Side-chain swaps in a minibinder against an Enterococcus villorum DUF1048 protein

A helical tryptophan, with methionines and aromatic residues nearby, marked the site on the target, a DUF1048 domain-containing protein from Enterococcus villorum. The binder was a helical protein of 87 residues. All structures and binding outcomes here were computed predictions, not measurements.

Target sequence: MMFRKMIEEKKDWHAYMNRVKKLPEDYQMVYKECRKYFFKVLSVETFQMAECLQEILDLFEEGSTNGKAVLDITGKDIAAFCDGLIESQKY

Starting binder: MSEEEEESFVEAFIRKLIRVSGFLLYEQIGDEEAVDEWIIGVIEGDEEKIEKLKERLSDEKHRGEMIVANEMERKYKEAEELEEELQ

In silico complex, binder last:
Amino acid sequence: MMFRKMIEEKKDWHAYMNRVKKLPEDYQMVYKECRKYFFKVLSVETFQMAECLQEILDLFEEGSTNGKAVLDITGKDIAAFCDGLIESQKY
Amino acid sequence: MSEEEEESFVEAFIRKLIRVSGFLLYEQIGDEEAVDEWIIGVIEGDEEKIEKLKERLSDEKHRGEMIVANEMERKYKEAEELEEELQ
């Protein structure tokens, strides 16, 4: 039971990491900055942090597929972008 | 649907624990087996397994990961308490 759940969820996580690795390098750099920011401001809100990271991956895949630069999605103030995501998840 | 296939609150939380660990701990620590052992320790209440990972997280460079581990342990305990309350 538990080991089966671990196998299933780890498979999903590996799929997510493959998606991150396929992003253009500039997107991967900003993803890591967002991750650092969330660890700083959300570390006690672990489920929200994970959800915010998943949302960022969705946004970045769409943006990169549409040929946008990563800062066109986040703006120059990455912390403000992350704060907006945090606020949107409260509801 | 089938009650026998319906996950309990704690069982659903185990999925979240593993998934969230993937986003927050596996990549940061770079040792899936160490994180797996910690997950098992949290679920089983095995303090030796829990402390083994937390010793690795004691450096200041892992402060965020230590906070995450402590909060996930606390949230799992809360899930168990809620499950008991619902019975």

Every swap was made in the binder, and each mutant was built on the running best and compared with it.

1. E27Q and I67S came together. In helix 1, E27 had touched target M17 and formed a salt bridge with R35, while I67 in helix 4 had rested on target S43 and V44. Predicted binding rose, and the mutant became the running best. Q27 lay against target M17, Y31 and R35 and hydrogen-bonded to Y31, whereas S67 made no lasting contact. A neutral amide may have suited this partly nonpolar patch, although the pair could not be separated.

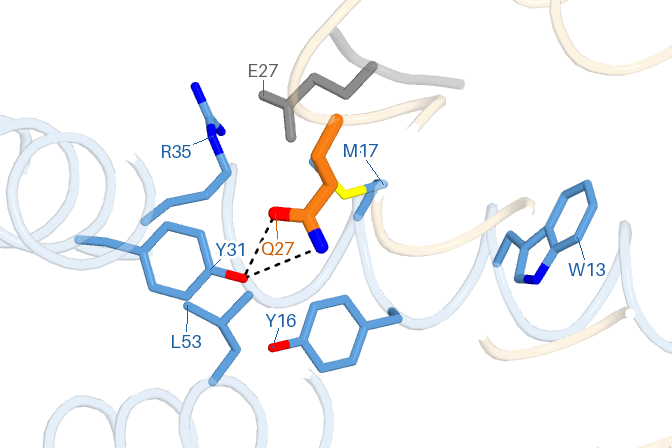
E27Q with target W13, Y16, M17, Y31, R35 and L53; in close-ups the old side chain is gray, the new one orange and the target's residues blue. Each close-up shows one of several predicted models, with close polar atoms joined by dashes; the text follows the consensus of the predictions, so the two can differ.

2. R63F replaced a helix 4 arginine that had no persistent contact with the target. The swap pushed predicted binding downward and was discarded. F63 found no partner either, and binder V20 and D36 lost their contacts with target A50 and M6. Nothing at position 63 itself explained the drop.

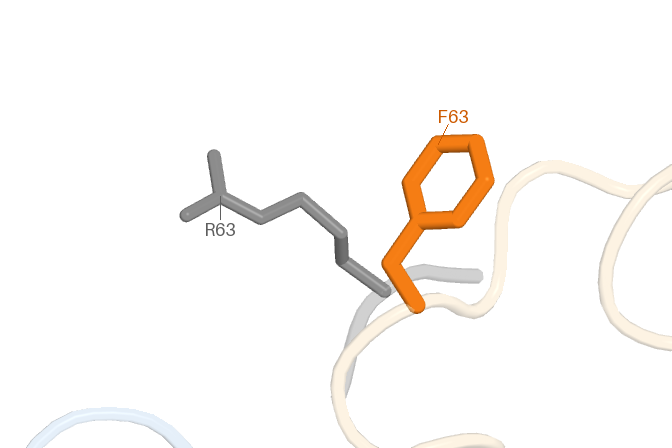
R63F, with no target residue near enough to be drawn.

3. E4K altered a loop residue with no regular target contact, and Y26E removed a helix 1 ring that had leaned on target M17. The modelled outcome was a loss, so neither was kept. K4 remained unengaged, and E26 only grazed target W13. The shorter acid perhaps covered this surface poorly, though E4K may have contributed.

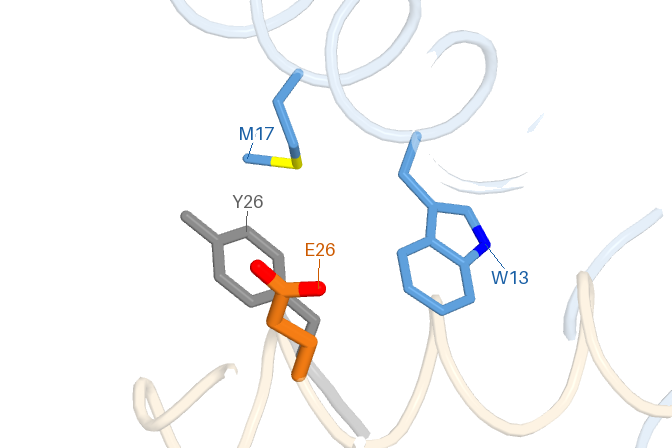
Y26E with target W13 and M17.

4. G64R and E71L changed helix 4 residues that had brushed target F39 and T46, respectively. Afterwards, the expected affinity was far lower, and the mutant was dropped. It could not be placed reliably on the target. Arginine may have needed room that glycine had left free, but the leucine could also have been responsible.

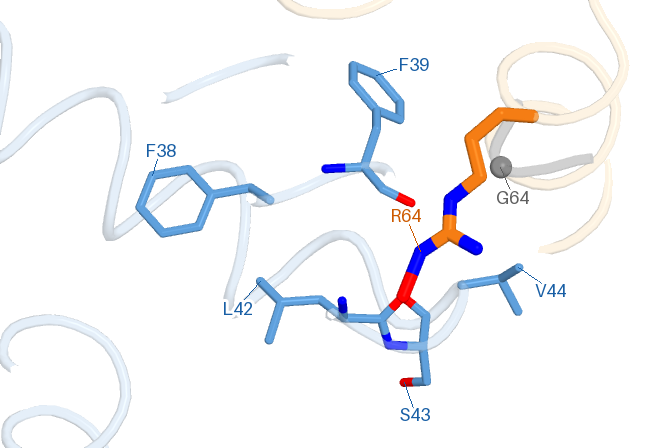
G64R with target F38, F39, L42, S43 and V44.

5. Q28W replaced a helix 1 glutamine that had hydrogen-bonded to target R35 and rested on F39. Predicted binding fell sharply, and the running best stood. W28 lay against target R35, K36 and F39, but the hydrogen bond was gone, as was the contact between binder E65 and target F39. The extra bulk apparently could not make up for a well-placed amide.

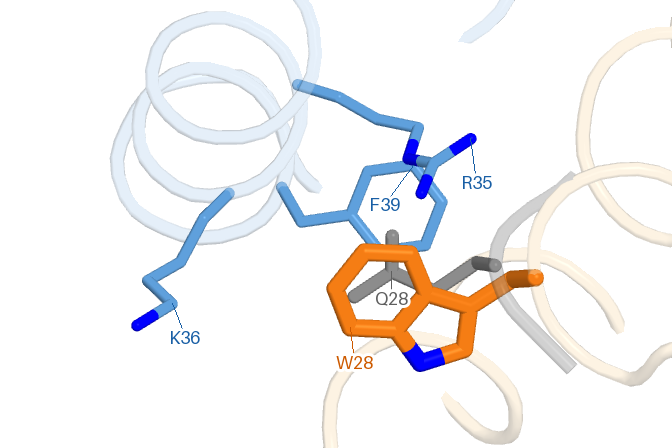
Q28W with target R35, K36 and F39.

6. F23M was paired with Q27E, both in helix 1. F23 had sat among target W13, Y16, A50 and L53, and Q27 had touched M17, Y31 and R35, hydrogen-bonding to Y31. Together they lowered computed binding and were set aside. M23 met target Y16, A50, L53 and Q54, and its backbone hydrogen-bonded to R35. E27 regained the salt bridge with R35 but lost Y31, possibly a poor exchange, though either swap might have been at fault.

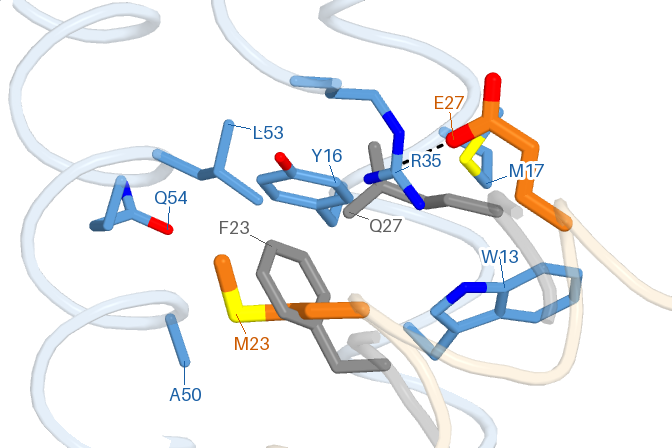
F23M and Q27E with target W13, Y16, M17, R35, A50, L53 and Q54.

7. E65R reversed the charge of a helix 4 residue that had lain against target F39. The result was a large predicted loss, and the swap was rejected. No dependable binding arrangement emerged. A longer, positive side chain may have been unwelcome on a target helix that also carried R35 and K36.

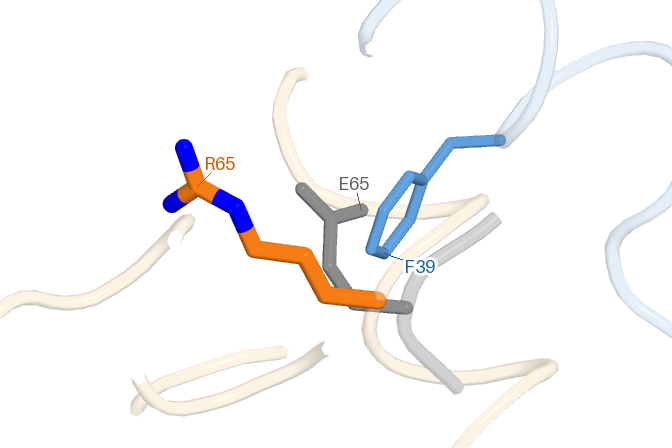
E65R with target F39.

8. E11Y and Q28Y put two rings into helix 1. E11 had only skimmed target M2 and K5, while Q28 had held its hydrogen bond to R35 and its contact with F39. Modelled affinity was much lower, and neither swap was retained. The binder's placement became uncertain. The result resembled Q28W, suggesting that aromatic rings fitted position 28 badly, although E11Y was not tested alone.

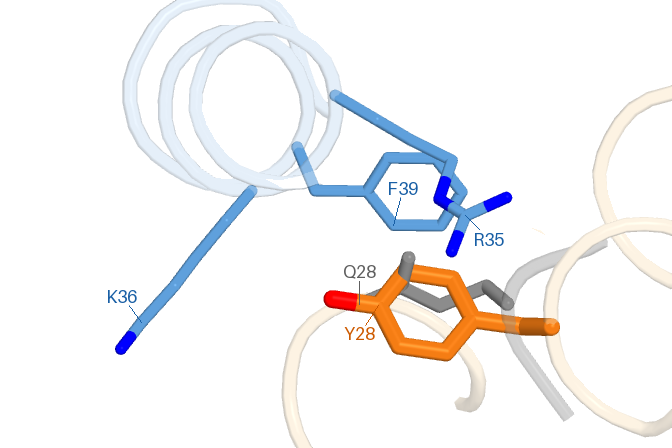
Q28Y with target R35, K36 and F39.

9. E11D shortened the same peripheral glutamate, and L17R replaced a helix 1 leucine that had rested on target F47. Predicted binding dropped, leaving the running best unchanged. D11 had no stable contact, while R17 still touched F47 and formed a salt bridge with target E45. However, binder F13 lost target F47 and binder V20 lost A50, so the charge may have disturbed a hydrophobic cluster.

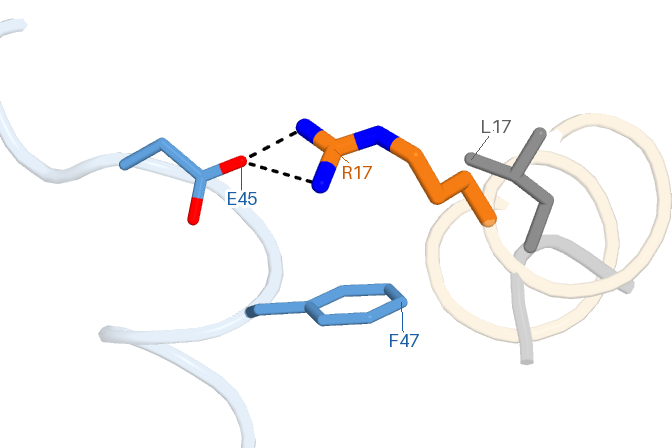
L17R with target E45 and F47.

10. G64L changed only the helix 4 glycine that had brushed target F39. It drove computed binding steeply downward and was discarded. Again, no trustworthy complex was obtained. Both a charged and a nonpolar replacement had now accompanied large losses, which pointed to a lack of space, although altered packing within the binder was also possible.

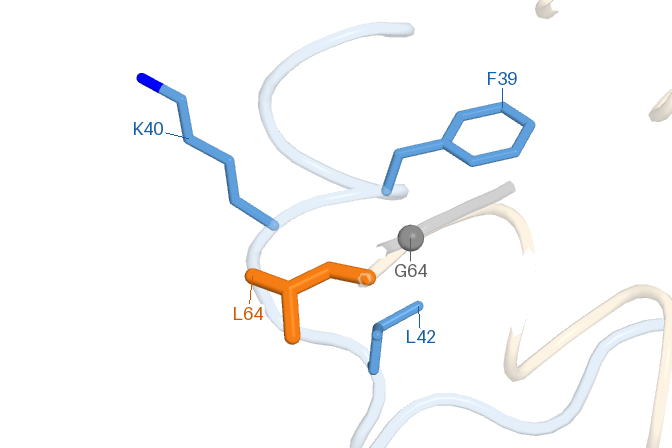
G64L with target F39, K40 and L42.

11. F23M was next made alone, removing the ring that had contacted target W13, Y16, A50 and L53. The predicted outcome was an improvement, and this mutant became the running best. M23 touched only W13 and Y16, and binder V35 also reached target W13. Flexible methionine may have fitted against these rings more comfortably despite its narrower reach. Because mutant 6 differed from this one only by Q27E, its loss could now be traced to the glutamate, at least alongside M23.

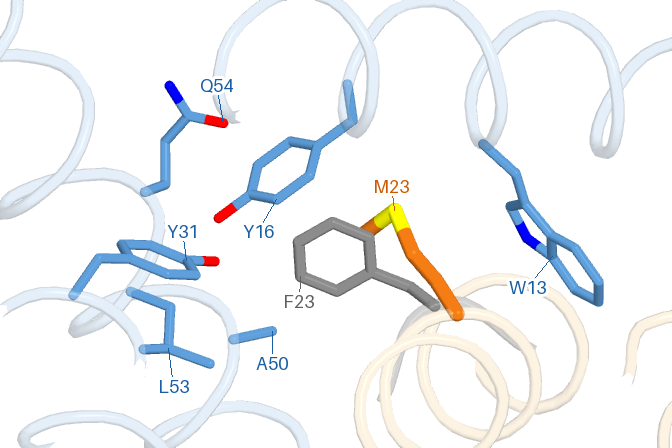
F23M with target W13, Y16, Y31, A50, L53 and Q54.

12. Y26R replaced the helix 1 tyrosine, which by then lay on target W13 and M17. Expected affinity was higher, and the swap was carried into the running best. R26 rested on W13 despite the like charge of target K10 nearby, while binder Q27 gained contact with W13 and binder E32 hydrogen-bonded to it. Arginine may have offered a cation–π interaction with the indole ring, which the glutamate of mutant 3 could not provide.

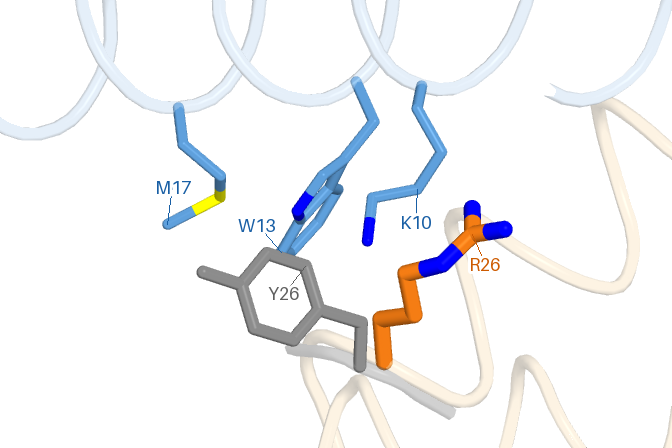
Y26R with target K10, W13 and M17.

13. R19Q neutralized a helix 1 arginine that had touched target E9 and D12, forming a salt bridge with D12. Predicted binding held about steady, and the running best was retained. Q19 kept only the E9 contact. The salt bridge seemed to be worth little, as is common where water competes for the charges.

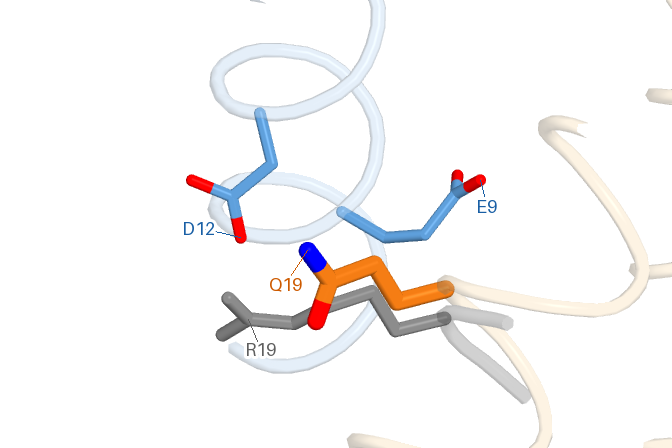
R19Q with target E9 and D12.

14. R19K changed the same arginine, and S21N enlarged a helix 1 serine that had just reached target T46. The pair scarcely moved modelled binding and was not adopted. K19 preserved the E9 contact and the D12 salt bridge. N21 hydrogen-bonded to target T46, but binder E71 lost its own bond to that residue, so one may simply have replaced the other.

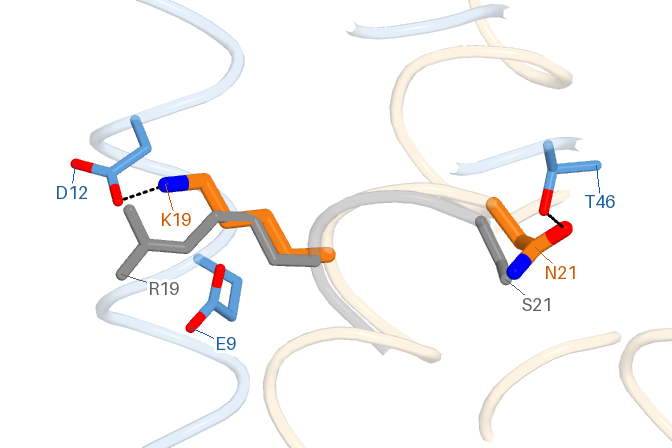
R19K and S21N with target E9, D12 and T46.

15. L25K in helix 1 and I40V in helix 2 altered residues that had only glanced against target F39 and M6, respectively. The outcome was a severe predicted loss, and both were dropped. No binding position could be assigned with confidence. Such slight contacts did not explain the result, and either swap might have disturbed the binder's own packing.

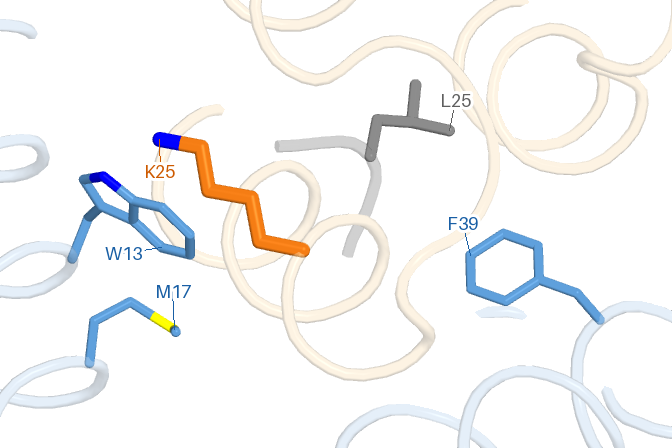
L25K with target W13, M17 and F39.

16. L24W enlarged a helix 1 leucine nestled against target T46, M49 and A50. Computed affinity was far lower, and the swap was rejected. The mutant yielded no credible complex, probably because the indole was too large for a hollow that had accommodated leucine.

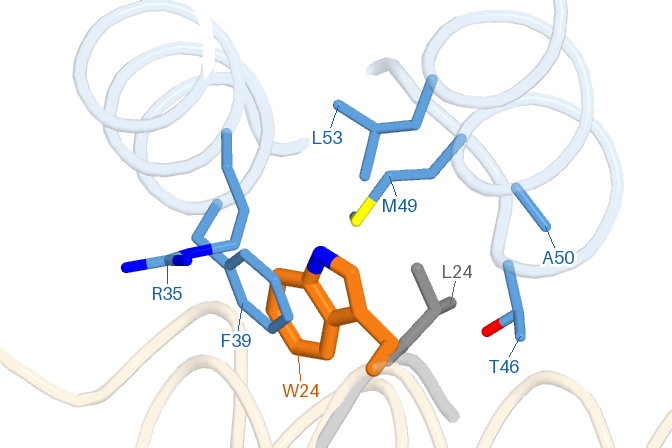
L24W with target R35, F39, T46, M49, A50 and L53.

The best design overall was mutant 12, which carried F23M, Y26R, E27Q and I67S and was predicted to bind far better than the starting design.

Final binder: MSEEEEESFVEAFIRKLIRVSGMLLRQQIGDEEAVDEWIIGVIEGDEEKIEKLKERLSDEKHRGEMSVANEMERKYKEAEELEEELQ

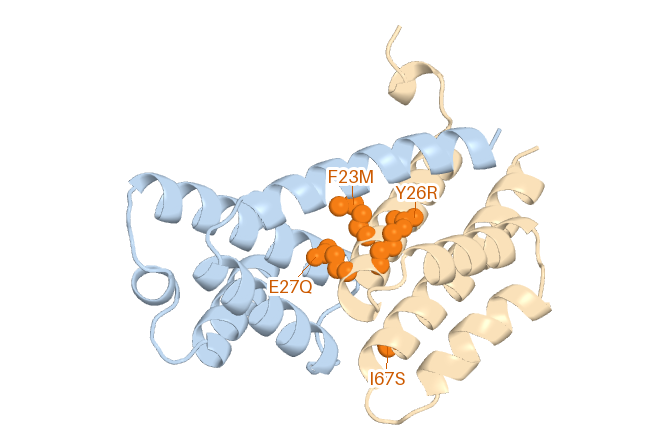
The whole final complex, with the target pale blue, the binder pale orange and the side chains that differ from the start as orange spheres.

The predictions favored an interface carried mainly by binder helix 1. Nonpolar F13, L17, V20 and L24 covered the target patch formed by T46, F47, M49 and A50. Target W13 was best served by a flexible methionine at binder position 23 and an arginine at 26, while glutamines at 27 and 28 hydrogen-bonded to target Y31 and R35. Binder E32 and D36 paired with target K10, and binder E65 and V68 rested on target F39, although of these only E65 was varied. Position 19 accepted arginine, glutamine or, alongside S21N, lysine.

The predictions disfavored tryptophan at binder position 24, aromatic rings at 28, bulk at 64, phenylalanine at 63, arginine at 65 and glutamate at 27. Charges at 17 and 25 and an acid at 26 were also suspect, though each was tested only with a second swap. On the whole, they favored close fit and well-placed amides over added bulk or extra salt bridges.